Variants of a minibinder against an IS200/IS605 family transposase

The target is a bacterial IS200/IS605 family transposase.

Target sequence: MTTYTQILYHIVFGTQHHYGCLDLDRHDALCAYIAGILKNHNCIPYKLGGYTDHIHILASLHPSIPLSDLVKDIKLASSSWIKKDKVFPSFSGWQDGYGAFTCSWSVKSEVEEYIARQAEHHRRQSFRQEYMAFLQRAGVDFDDNRFDESFVDERESGR

Starting binder: SEEEERQKREMQARMEELAKRAGATDDEAEKIRIIAEMARVMAEYQRRNPGADMIKTYAELVELLKPYLSLEQIIVVIMGYGELQ

Co-folded model of the target and the binder:
């Protein structure tokens, strides 16, 4: 019996407090590390990138792993590695939660190009603005106040 | 274990040697062959060491290879794409 799946996700999550702690010089090392985590779960990375305050992952998921378990393992393993090896000295952790958006194969290249151009994109737009736009386009309901609270803890930082 | 650590050191030494050659050549076909060999070395290490902490091993490998290889090339090595026929 042959099983055919196409389970393509665009996964997005940010750093705790929206801190811009992911120095771009070391960002590729983080992406390669995450690719290794994906391999260990039989998932296939197509594109990884991001900016100083967040990660974008485009990957095919193996049908046997729940999405939430995959994201949890990515966050725990990468956080442990970053802290132990001081990969990003100011890193305090990932923010709770994540975004995950299914993608058809027909838009895969467009998403890959979008991920490749994160530094250019974020010269004019914050991660908050980007993420809100993704939620709105995906038809995901959210409360503006709770979205802001979960994103950057602006009340605590004075931002 | 002692044997597992010896095999990791041997794999890492081979990986660095290959990466330096890949970074030094302007011959694109030769570069592709070297990266494929690195992927085979990685796959062989995994087969010989099924209990190894591969996430830690990938992290060490990323740091070792990044002076010589692009992100895309490192991902090819990590994924072991040169082993499937």
């Amino acid at each position: 019996m042959t099983t055919y799946t196409q389970i393509l996700y665009h996964i997005v999550f940010g750093t705790q407090h929206h801190y811009g702690c992911l120095d771009l010089d070391r960002h590729d090392a983080l992406c390669a590390y995450i690719a290794g985590i994906l391999k260990n779960h039989n998932c296939i990375p197509y594109k990884l990138g991001g900016y100083t305050d967040h990660i974008h992952i485009l990957a095919s998921l193996h049908p046997s792993i729940p999405l939430s378990d995959l994201v949890k393992d990515i966050k725990l393993a990468s956080s442990s590695w970053i802290k132990k090896d001081k990969v990003f000295p100011s890193f305090s952790g990932w923010q709770d939660g994540y975004g995950a958006f299914t993608c058809s194969w027909s838009v895969k290249s467009e998403v890959e190009e979008y991920i490749a151009r994160q530094a250019e994109h974020h010269r004019r737009q914050s991660f908050r603005q980007e993420y809100m736009a993704f939620l709105q386009r995906a038809g995901v309901d959210f409360d503006d106040n709770r979205f802001d609270e979960s994103f950057v803890d602006e009340r605590e930082s004075g931002r | 274990s002692e044997e597992e650590e010896r095999q990791k050191r041997e794999m890492q030494a081979r990986m660095e040697e290959l990466a330096k050659r890949a970074g030094a050549t302007d011959d694109e076909a030769e570069k592709i062959r070297i990266i494929a060999e690195m992927a085979r070395v990685m796959a062989e290490y995994q087969r010989r060491n099924p209990g190894a902490d591969m996430i830690k091993t990938y992290a060490e490998l990323v740091e070792l290879l990044k002076p010589y290889l692009s992100l895309e090339q490192i991902i090819v090595v990590i994924m072991g794409y040169g082993e499937l026929q």

Structures and binding effects alike come from computer prediction, and none has been measured in a laboratory.

1. Q: What does L71M, in helix 4 of the binder, do? A: It underperforms the starting design in silico. Methionine keeps the position hydrophobic but is unbranched and more flexible. Neither design can be placed reliably on the target, so contacts cannot explain the difference. The start remains the running best.

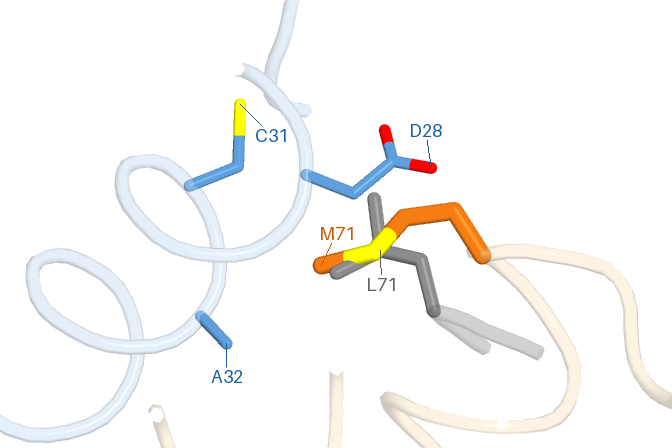
L71M near target D28, C31 and A32, with the old side chain gray, the new one orange and target residues blue. Here and below, any dashes link polar atoms that lie close in one sampled model; only those that persist from model to model count as bonds in the text.

2. Q: How does A59L, in helix 3, fare? A: It brings a predicted loss. A methyl group gives way to a larger hydrophobic side chain, but the binder's placement is uncertain before and after, leaving the cause open.

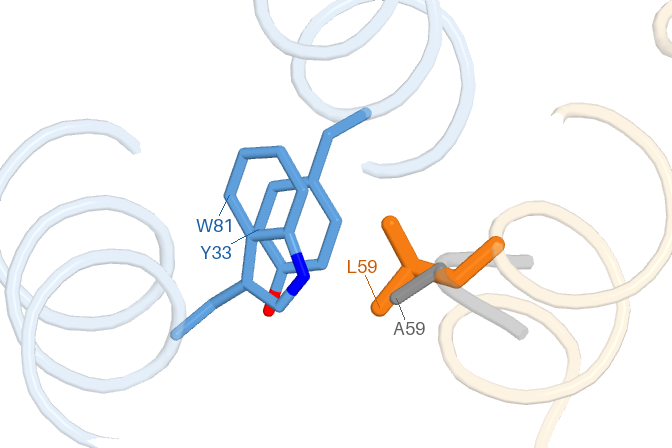
A59L beside target Y33 and W81.

3. Q: What follows from K66S, also in helix 3? A: The modelled interface improves, and the binder now settles into a defined position. S66 makes no lasting contact with the target, so shedding lysine's length or positive charge may matter more than anything serine adds. This variant becomes the running best.

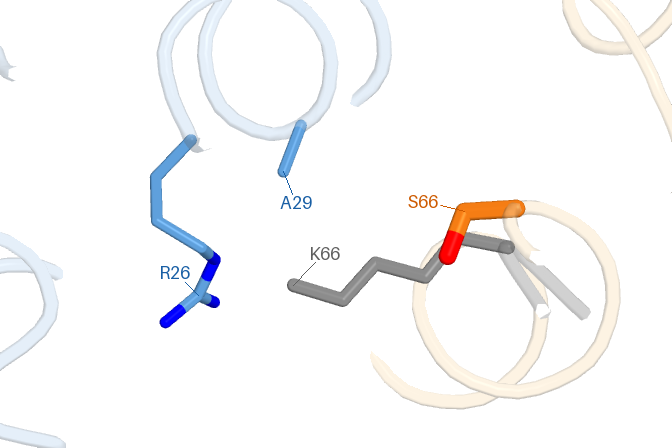
K66S with target R26 and A29.

4. Q: How does L71H+M79W, both in helix 4, compare with the running best? A: It underperforms badly in silico. L71 had rested against target D28, C31 and A32, while M79 lay against target K39 and P45 and formed a backbone hydrogen bond to K39. With rings at both positions, the binder has no dependable placement. Either could be a poor fit.

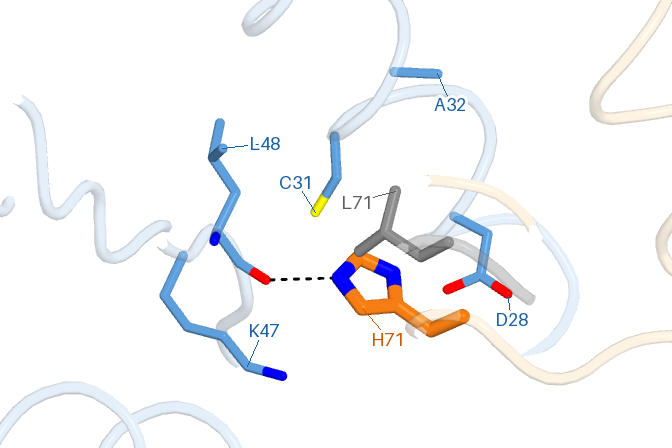
L71H among target D28, C31, A32, K47 and L48.

5. Q: What about L71Y+M79Q at the same positions? A: The predicted loss is large, and the docking becomes uncertain. Tyrosine may crowd leucine's spot beside target C31 and A32, and glutamine puts a polar amide where methionine met the nonpolar ring of target P45. This round cannot separate the two effects.

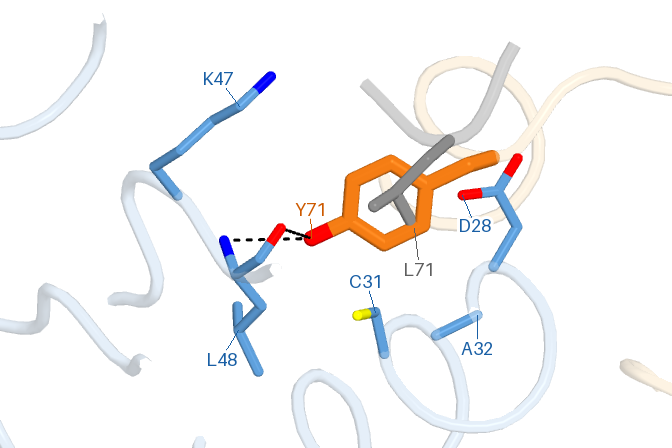
L71Y, from L71Y+M79Q, near target D28, C31, A32, K47 and L48.

6. Q: What does L71Y do alone? A: It is computed to be strongly unfavorable. Even with binder M79 intact, tyrosine is enough to unsettle the docking. Since methionine also fell short in round 1, the patch at target D28, C31 and A32 seems to prefer leucine's particular shape.

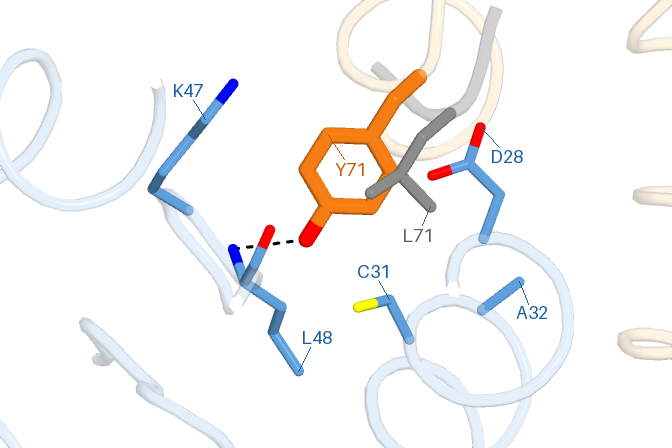
L71Y alone, with target D28, C31, A32, K47 and L48.

7. Q: What happens with A59S+I75H, spanning helices 3 and 4? A: The modelled interface deteriorates sharply. A59 had touched the ring of target Y33, and I75 the methyl group of target A35; the variant has no clear binding arrangement. Both replacements bring polar groups to nonpolar contacts, which plausibly makes them costlier to bury.

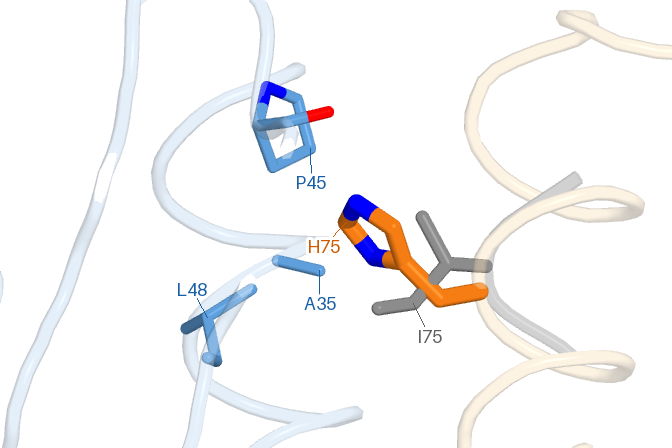
I75H overlaid on the earlier design's pose, near target A35, P45 and L48.

8. Q: How does I75V+M79L, within helix 4, turn out? A: It gives a large predicted loss. Both positions stay hydrophobic, yet the binder is no longer reliably docked. Valine may fall short of target A35, and branched leucine may not follow methionine's path along target K39 and P45, though neither is tested alone.

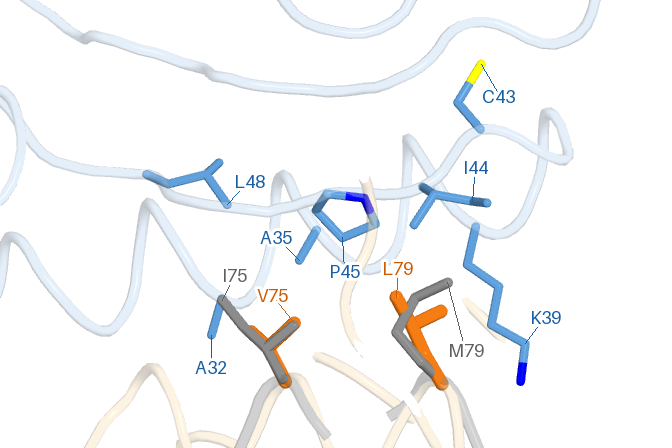
I75V+M79L on the earlier design's pose, with target residues including A35, K39, P45 and L48.

9. Q: What is the effect of V62K+L71V, in helices 3 and 4? A: The pair is computed to be highly unfavorable. V62 had sat against target A29 and A32, next to the patch covered by binder L71. Lysine brings a long, charged chain to that nonpolar surface, and valine shortens the reach of position 71. Either might explain why no convincing complex emerges.

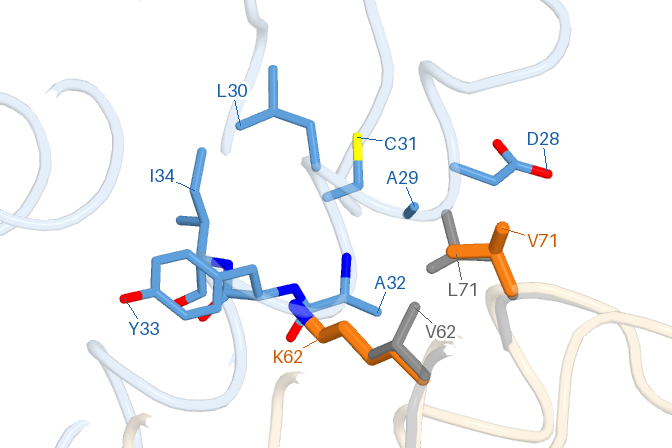
V62K+L71V on the earlier design's pose, beside target D28 through I34.

10. Q: Where does Y58Q+I74L, also in helices 3 and 4, leave the design? A: It underperforms in silico, with its placement unresolved. Y58 had covered target G36, and I74 had contacted target A32. Glycine leaves an open stretch of helix surface that a ring may cover better than glutamine, but the altered branching at binder position 74 could also contribute.

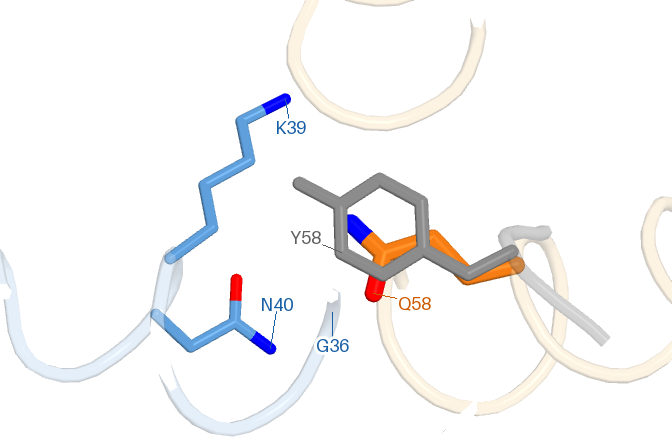
Y58Q near target G36, K39 and N40.

11. Q: What comes of Y58S+V62L, a turn apart on helix 3? A: A steep predicted loss follows, and the binder's position becomes doubtful. Serine probably cannot cover target G36 as tyrosine did, while leucine may be too large for valine's place against target A29 and A32. Their separate shares are unknown.

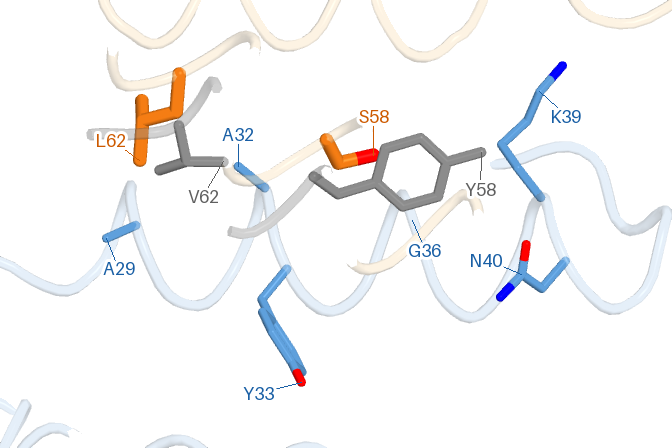
Y58S+V62L with target A29, A32, Y33, G36, K39 and N40.

12. Q: How does the design respond to E72N+I75V in helix 4? A: The modelled interface deteriorates greatly, leaving no trustworthy docking. E72 had only grazed target K47, whereas I75 leaned on target A35. I75V also featured in round 8, which casts suspicion on the shorter side chain without isolating it.

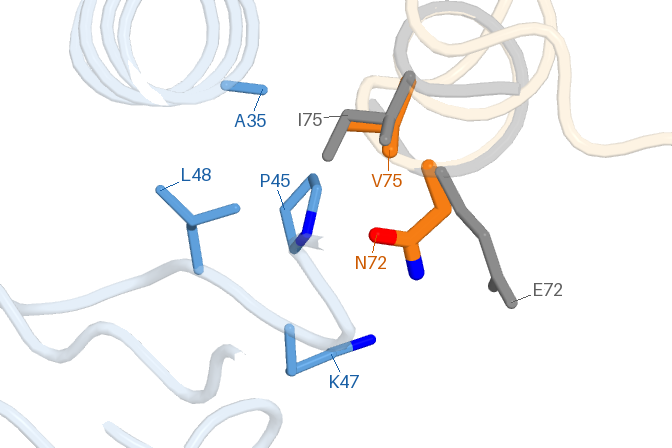
E72N+I75V on the earlier design's pose, near target A35, P45, K47 and L48.

13. Q: What does Q46T+I78E, in helices 2 and 4, do? A: It underperforms by a wide margin in silico. Both original residues had hydrogen bonded to target K39, I78 through its backbone, and the variant cannot be placed with confidence. Threonine may be too short to replace glutamine. Glutamate could in principle keep a backbone bond, but its charge may disturb the surrounding packing.

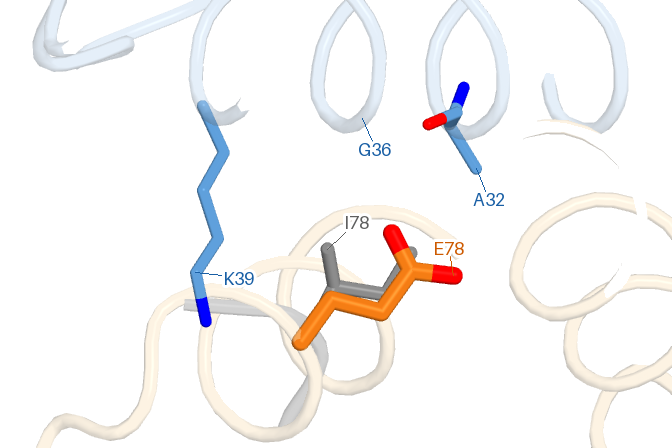
I78E on the earlier design's pose, beside target A32, G36 and K39.

14. Q: How does the single replacement Y58E in helix 3 fare? A: It is computed to be very unfavorable. The ring over target G36 is gone, and the docking is uncertain despite a possible attraction between glutamate and target K39. Together with rounds 10 and 11, this suggests that smaller polar side chains cannot stand in for tyrosine's broad face.

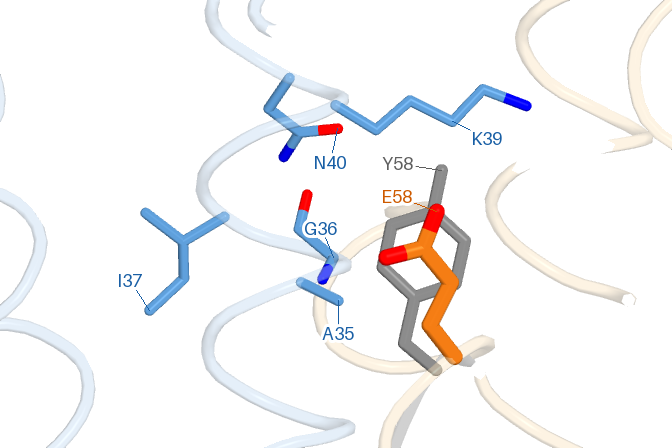
Y58E on the earlier design's pose, with target A35, G36, I37, K39 and N40.

15. Q: What happens with A59R+I75M, in helices 3 and 4? A: The predicted gain is large. R59 keeps alanine's contact with target Y33 and adds target W81, though it lies near the like charge of target K84. M75 trades target A35 for P45 and L48, nonpolar partners that plausibly suit its flexible reach. Elsewhere, binder I78 gains contact with target G36, and binder M79 loses its backbone bond to target K39. Neither replacement can be credited alone, and both enter the running best.

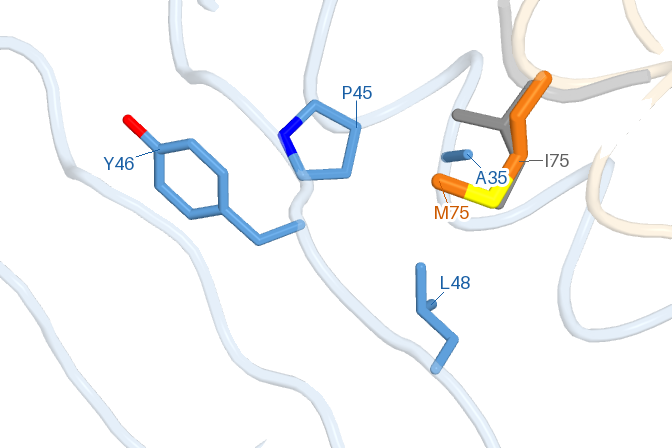
I75M among target A35, P45, Y46 and L48.

16. Q: What results from I55A+R59A in helix 3? A: It outperforms the running best in silico and takes its place. The binder shifts: A55 retains isoleucine's contacts with target Y33 and I37 and exchanges N40 for G36, while A59 keeps target Y33 and W81 and adds A29. Binder K56 gains a salt bridge to target D85, and binder Y58 now meets target A32 and hydrogen bonds to K39. The cost is the hydrogen bonds from binder Q46 to target K39 and binder E63 to target W81, plus binder V62's contact with target Y33. Smaller side chains may let helix 3 sit closer, and removing arginine may ease repulsion from target K84.

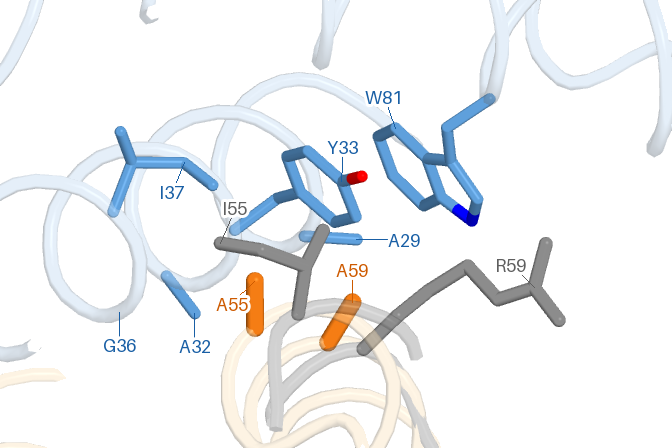
I55A+R59A, with the old binder laid onto the new pose, near target A29, A32, Y33, G36, I37 and W81.

17. Q: How does A55I+E63R, in the same helix, compare? A: The modelled interface deteriorates severely, and the running best stands. A55 had nestled against target Y33, G36 and I37, while E63 touched target A29 and formed a salt bridge with target R26. The variant finds no reliable placement. Because earlier designs docked with I55, the charge reversal facing target R26 is the likelier cause, although it is not tested alone.

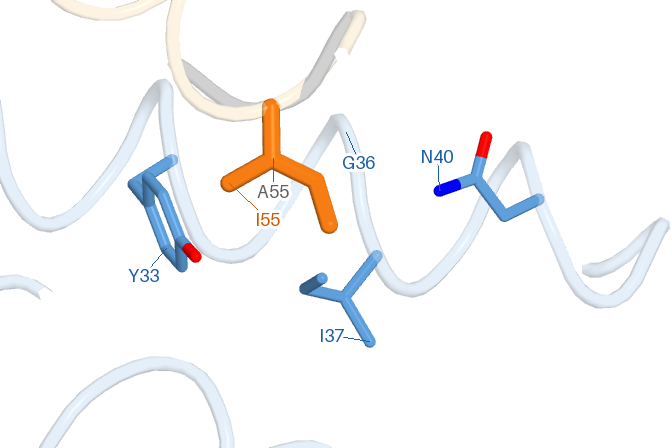
A55I on the earlier design's pose, beside target Y33, G36, I37 and N40.

The best design overall comes from round 16 and far outperforms the start in silico, with a confidently predicted interface. It carries I55A+K66S+I75M, with position 59 back at its original alanine.

Final binder: SEEEERQKREMQARMEELAKRAGATDDEAEKIRIIAEMARVMAEYQRRNPGADMAKTYAELVELLSPYLSLEQIMVVIMGYGELQ

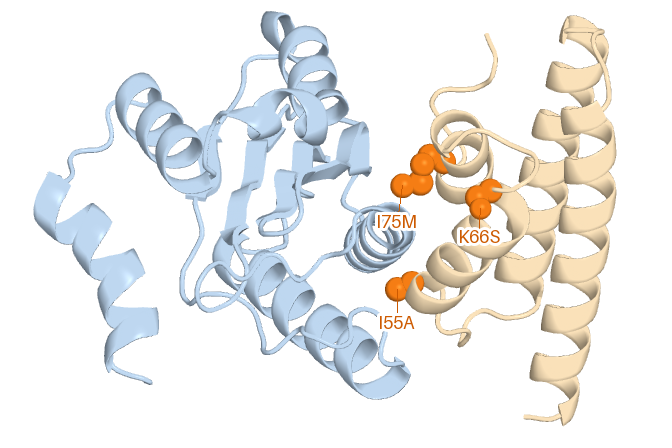
The whole final complex, with the target pale blue, the binder pale orange and side chains that differ from the start as orange spheres.

The predictions favor a binder whose helix 3 lays compact nonpolar side chains along the target helix running through A29, A32, Y33 and G36. That means alanine at binder positions 55 and 59, although arginine is accommodated at 59, and valine at 62. Binder Y58 supplies a ring over target G36 and a hydrogen bond to target K39. Complementary charges flank this patch, with binder K56 facing target D85 and binder E63 facing target R26.

On helix 4, the models favor leucine at 71, beside target D28, and methionine at 75, though the latter arrived with another replacement and is not among the final design's main contacts. Binder I78 and M79 make backbone hydrogen bonds to target K39, and M79 also covers target P45. In the following loop, binder Y81, never varied here, lies against target I44 and Y46 and hydrogen bonds to the backbone of P45.

Single replacements argue against glutamate at binder position 58, leucine at 59 and tyrosine or methionine at 71, and for serine over lysine at 66. Paired ones suggest, less firmly, avoiding valine or histidine at 75, charge at 62 or 78, a positive residue at 63, and replacement of M79.